# Side-chain swaps in a nanobody against a Paraburkholderia ASCH domain protein

The target was an ASCH domain-containing protein from Paraburkholderia: MTTQDRLLEKYRSQSVGPTGGEMYIESEVALRIPADCEDADAAIIGVETFTITPGSTYSHLDGIADYSPSVQRTWGEYRRRCNKSAHEFMQEMLVQKGRNTYFSFVIIDSSEYENEPG

The starting nanobody, numbered sequentially, was: QVQLQESGGGLEQAGDSLRLSCAASGLTISRHVMGWFRQAPGKEREFVAYIGFSGRTTYYTNSVKGRFTISRDNAKNTVYLQMNSLKPEDTAVYYCARFSGTGDVEDEDAYAYWGQGTQVTVSS

All structures and outcomes below are computed predictions that have not been checked by experiment.

## 1. His32Arg and Phe53Tyr

Following His32Arg and Phe53Tyr, the nanobody was predicted to bind far more weakly, so the starting design remained the incumbent. In CDR1, His32 had hydrogen-bonded to target Asp66 and Ser68, whereas arginine only grazed Ser68. In CDR2, Tyr53 gained a hydrogen bond to the backbone of target Ala65 but lost phenylalanine's packing against Val47, Ile64 and Asp66. The hydroxyl may have pulled the ring out of a largely hydrophobic seat, though either swap could have been responsible.

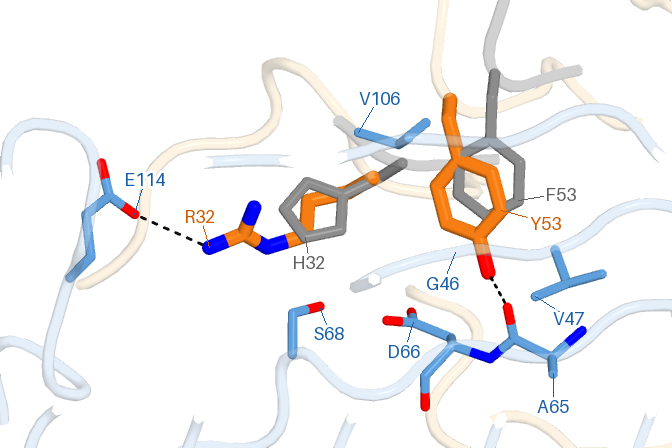
His32Arg and Phe53Tyr near target Val47, Ala65, Asp66 and Ser68, with old side chains gray, new ones orange and target residues blue. Each close-up shows one of several predicted models, with close polar atoms joined by dashes; the text follows the consensus of the predictions, so the two can differ.

## 2. Thr28Ile and Ser30Asp

Taken as a pair, Thr28Ile and Ser30Asp were expected to leave binding about as tight as the incumbent's. In CDR1, position 28 went from brushing target Glu114 to brushing Glu116, and position 30 had no lasting contact either way. Both seemed peripheral, and neither swap was kept.

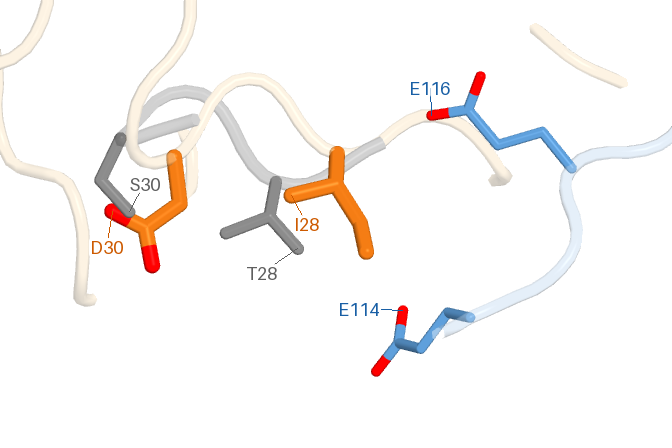
Thr28Ile and Ser30Asp near target Glu114 and Glu116, with the old binder overlaid on the new pose.

## 3. His32Lys and Glu106Arg

For His32Lys with Glu106Arg, the prediction was a gain of affinity, and this mutant became the incumbent. Lys32 rested against target Ser68 without histidine's hydrogen bonds, while position 106 in CDR3 stayed against target Leu61. Elsewhere in CDR3, Arg98 gained a hydrogen bond to target Ser68, Gly103 paired backbones with target Ile64, and Asp104 met target Asp62. Added positive charge plausibly suited this acidic stretch of the target, but the swaps' contributions could not be separated.

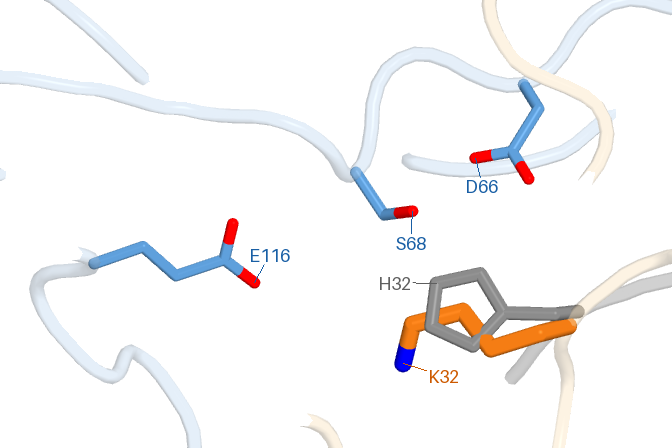
His32Lys with target Asp66, Ser68 and Glu116.

## 4. Phe99Tyr and Ser100Asp

With Phe99Tyr and Ser100Asp in CDR3, modelled binding weakened, and the pair was dropped. Tyr99 still lay against target Ile64 and Asp66 and added a hydrogen bond to the Ile64 backbone. Asp100 lost serine's faint contact with target Asp66 and Pro69, and binder Arg98 lost its links to target Ser68 and Glu116. Target Asp66 may have repelled the new carboxylate, or burying the hydroxyl may have been costly.

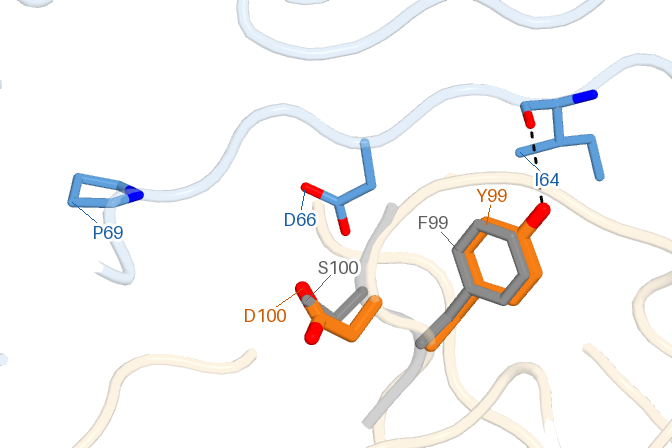
Phe99Tyr and Ser100Asp with target Ile64, Asp66 and Pro69.

## 5. Ser30Lys and Thr102Val

The Ser30Lys and Thr102Val mutant was expected to bind more tightly than the incumbent, and replaced it. Lys30, like serine, found no stable partner. Val102 kept threonine's contacts with target Ala65 and Phe89 and also reached Tyr67. Valine has a methyl where threonine has a hydroxyl, which probably suited this nonpolar patch, although longer-range attraction from the lysine could also have helped.

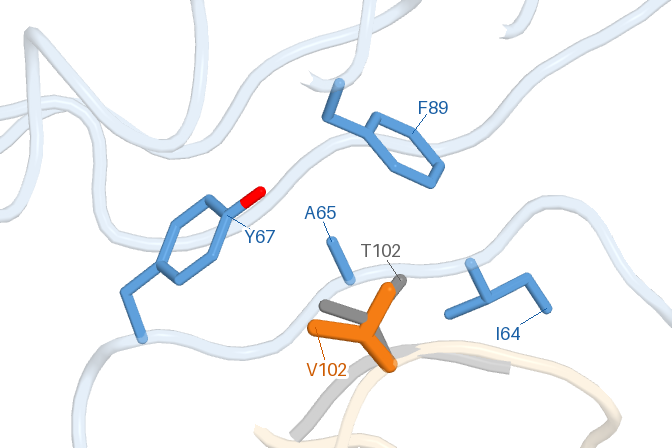
Thr102Val among target Ile64, Ala65, Tyr67 and Phe89.

## 6. Ser54Thr and Tyr59Ser

For Ser54Thr with Tyr59Ser, both in CDR2, computed affinity was essentially unchanged, and the incumbent stayed. Thr54 preserved the hydrogen bond to target Glu22, and Ser59 still touched target Leu61. The aromatic ring at binder position 59 therefore looked dispensable, at least in this pairing.

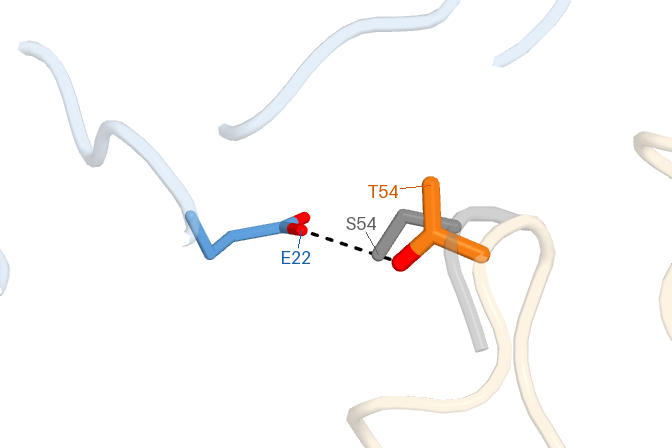
Ser54Thr beside target Glu22.

## 7. Phe99Val and Gly101Pro

After Phe99Val and Gly101Pro, predicted binding was much weaker, and both were discarded. The smaller Val99 touched target Asp66 but no longer reached Ile64. Gly101 had shared a backbone hydrogen bond with target Asp66, which proline only skimmed. Proline lacks an amide hydrogen and restricts backbone shape, so it probably disrupted that pairing, though losing the ring may have mattered too.

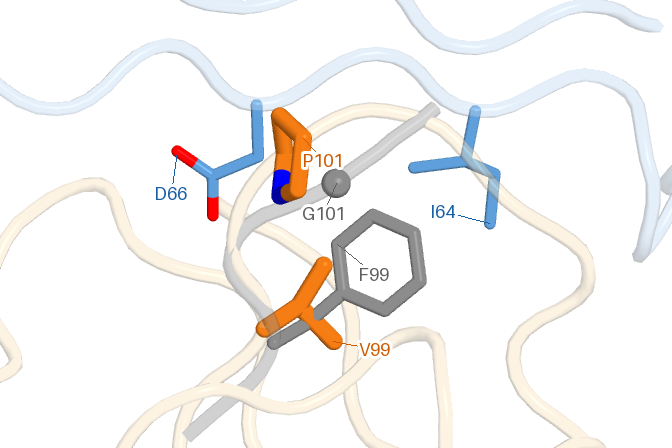
Phe99Val and Gly101Pro with target Ile64 and Asp66.

## 8. Arg31Asn

Taken alone, Arg31Asn gave a mutant expected to bind about as tightly as the incumbent, and it was not adopted. Asparagine stayed against target Val106 but gave up the salt bridge to Glu112. That bridge was apparently worth little, as is common where water competes for the charges.

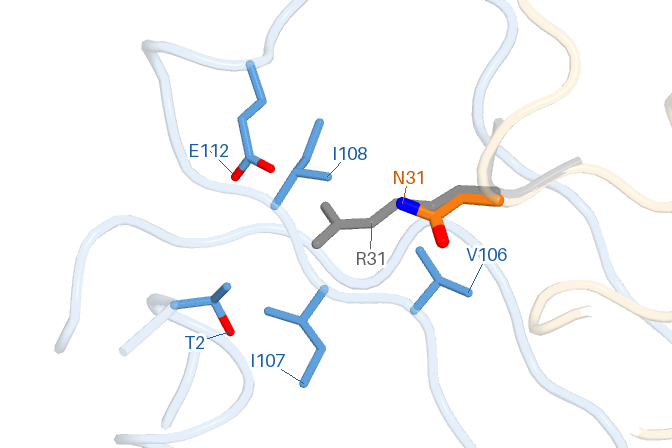
Arg31Asn near target Val106, Ile107 and Glu112.

## 9. Tyr59Leu and Asp104Thr

For Tyr59Leu with Asp104Thr, the prediction was a large loss of affinity, so the incumbent stood. Leu59 maintained contact with target Leu61, while binder position 104 moved from target Asp62 to Leu61. The backbone bond between binder Gly101 and target Asp66 also disappeared. Since position 59 had tolerated serine, a CDR3 distorted by Thr104 seemed the likelier cause, but neither swap was tested alone.

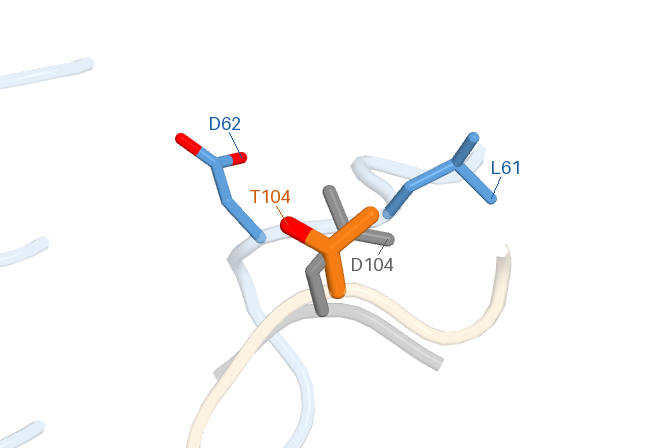
Asp104Thr with target Leu61 and Asp62.

## 10. Arg31Glu and Arg56Leu

Following Arg31Glu and Arg56Leu, modelled binding was about as strong as before, and neither was carried forward. Glu31 stayed on target Val106 without the Glu112 salt bridge. Leu56 still lay against target Gly21 and Glu22 but lost arginine's hydrogen bonds to the Gly20 and Gly21 backbone. Tolerance of even a charge reversal suggested that positive charge was not useful everywhere.

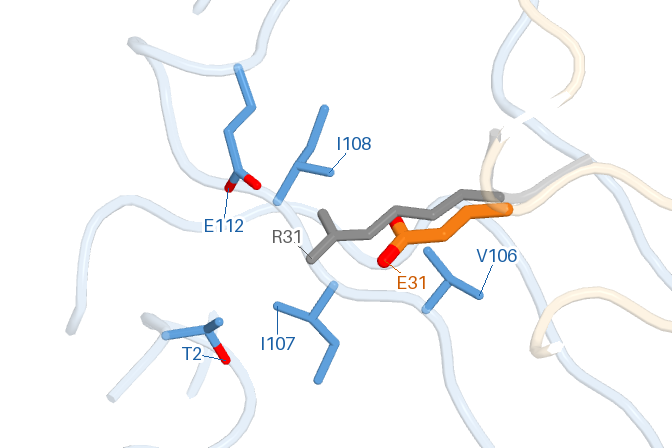
Arg31Glu near target Val106, Ile108 and Glu112.

## 11. Arg106His

On its own, Arg106His was expected to loosen binding, so arginine stayed. Both side chains leaned on target Leu61, and binder Lys32 even gained a hydrogen bond to target Ser68, so the contacts did not explain the loss. Arginine's reach or charge may have mattered, which would also fit the earlier gain when it replaced glutamate.

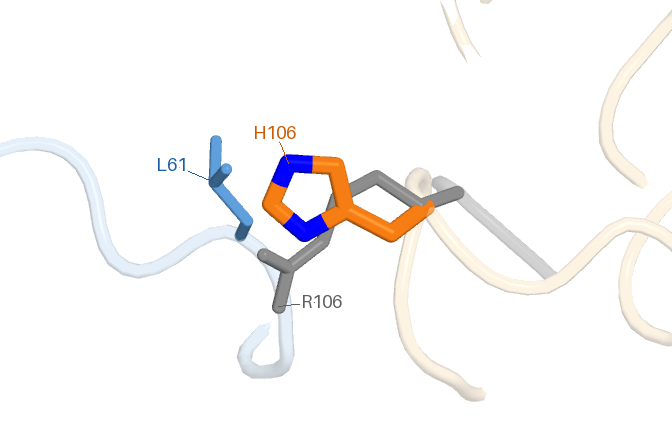
Arg106His beside target Leu61.

## 12. Val33Ala

For Val33Ala in CDR1, the computed outcome was a loss of affinity, and valine was retained. It had only brushed target Ile64, and alanine made no lasting contact. However, binder Tyr50 also came away from target Leu61, and binder Phe53 from target Val47. Valine may have been propping up those aromatic residues.

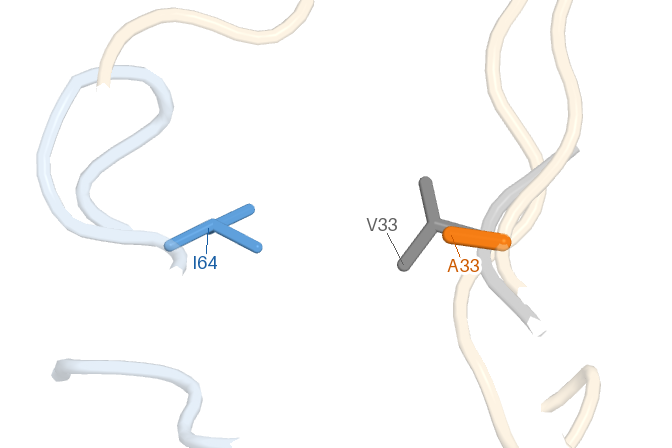
Val33Ala near target Ile64.

## 13. Ser54Asn and Ser100Thr

After Ser54Asn and Ser100Thr, the nanobody was predicted to bind much as before, leaving the incumbent in place. Asn54 lost the hydrogen bond to target Glu22. Meanwhile, Thr100 settled against target Pro69, and binder Arg98 picked up polar links to target Asp66 and Ser68. These changes may have cancelled out, or each may have been minor.

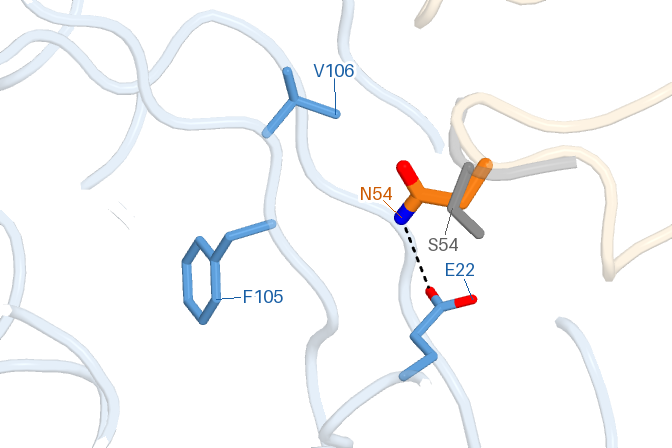
Ser54Asn with target Glu22, Phe105 and Val106.

## 14. Ala110Leu

By itself, Ala110Leu was expected to tighten binding, and this mutant became the incumbent. Neither residue at this CDR3 position made a persistent target contact. Binder Lys32 gained a hydrogen bond to target Ser68, but that had also appeared in losing mutants, so the contacts left the gain unexplained. Leucine might have steadied the loop.

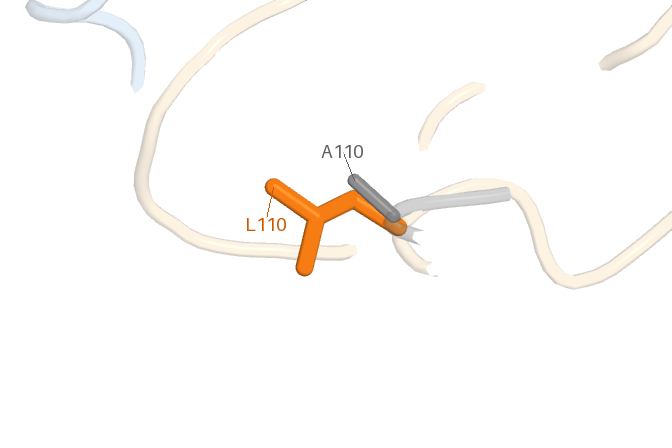
Ala110Leu, with no target residue close enough to draw.

## 15. Arg31Ile and Gly52His

For Arg31Ile with Gly52His, predicted affinity fell sharply, and both were rejected. Ile31 touched target Ile45 in place of arginine's contacts with Gln4, Val106, Ile107 and Glu112. In CDR2, His52 pressed on target Glu48, which glycine had hardly reached. The pose shifted, and binder Phe53 lost its packing against target Val47 and Glu48. Because position 31 had accepted other residues, crowding at 52 was the likelier, though unproven, cause.

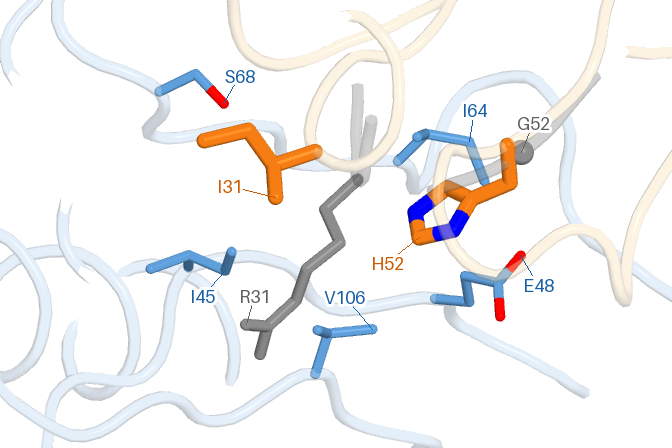
Arg31Ile and Gly52His near target Ile45, Glu48 and Val106, with the old binder overlaid on the new pose.

## The best design and what the target wants

The best design carried Ser30Lys, His32Lys, Thr102Val, Glu106Arg and Ala110Leu. It had a confidently modelled interface and was predicted to bind far better than the start.

Its sequence was: QVQLQESGGGLEQAGDSLRLSCAASGLTIKRKVMGWFRQAPGKEREFVAYIGFSGRTTYYTNSVKGRFTISRDNAKNTVYLQMNSLKPEDTAVYYCARFSGVGDVRDEDLYAYWGQGTQVTVSS

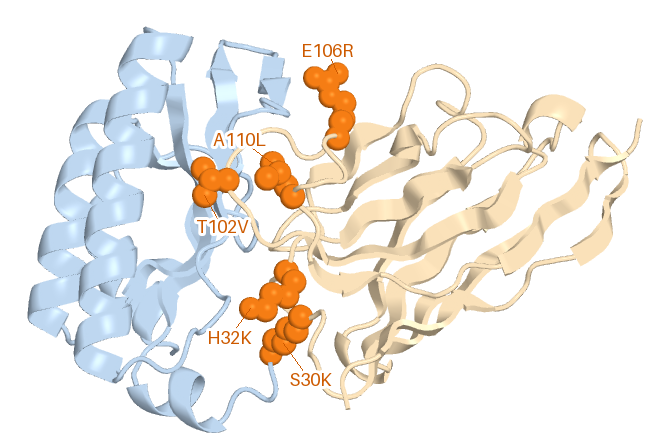
The final complex, with the target pale blue, the binder pale orange and side chains that differ from the start as orange spheres.

The predictions favored a hydrophobic center, with binder Phe53 and Phe99 around target Ile64, and binder Val102 against target Ala65, Tyr67 and Phe89. Alongside it, binder Gly101, Gly103 and Val105 paired backbones with target Asp66, Ile64 and Leu61, respectively.

On the binder, single swaps supported arginine at 106, valine at 33 and leucine at 110, while Lys30, Lys32 and Val102 won only in paired swaps. Positions 28, 31, 54 and 56 looked tolerant. Judging from paired swaps, the predictions favored avoiding bulk at 52, arginine at 32, aspartate at 100, proline at 101, threonine at 104, and replacement of either central phenylalanine.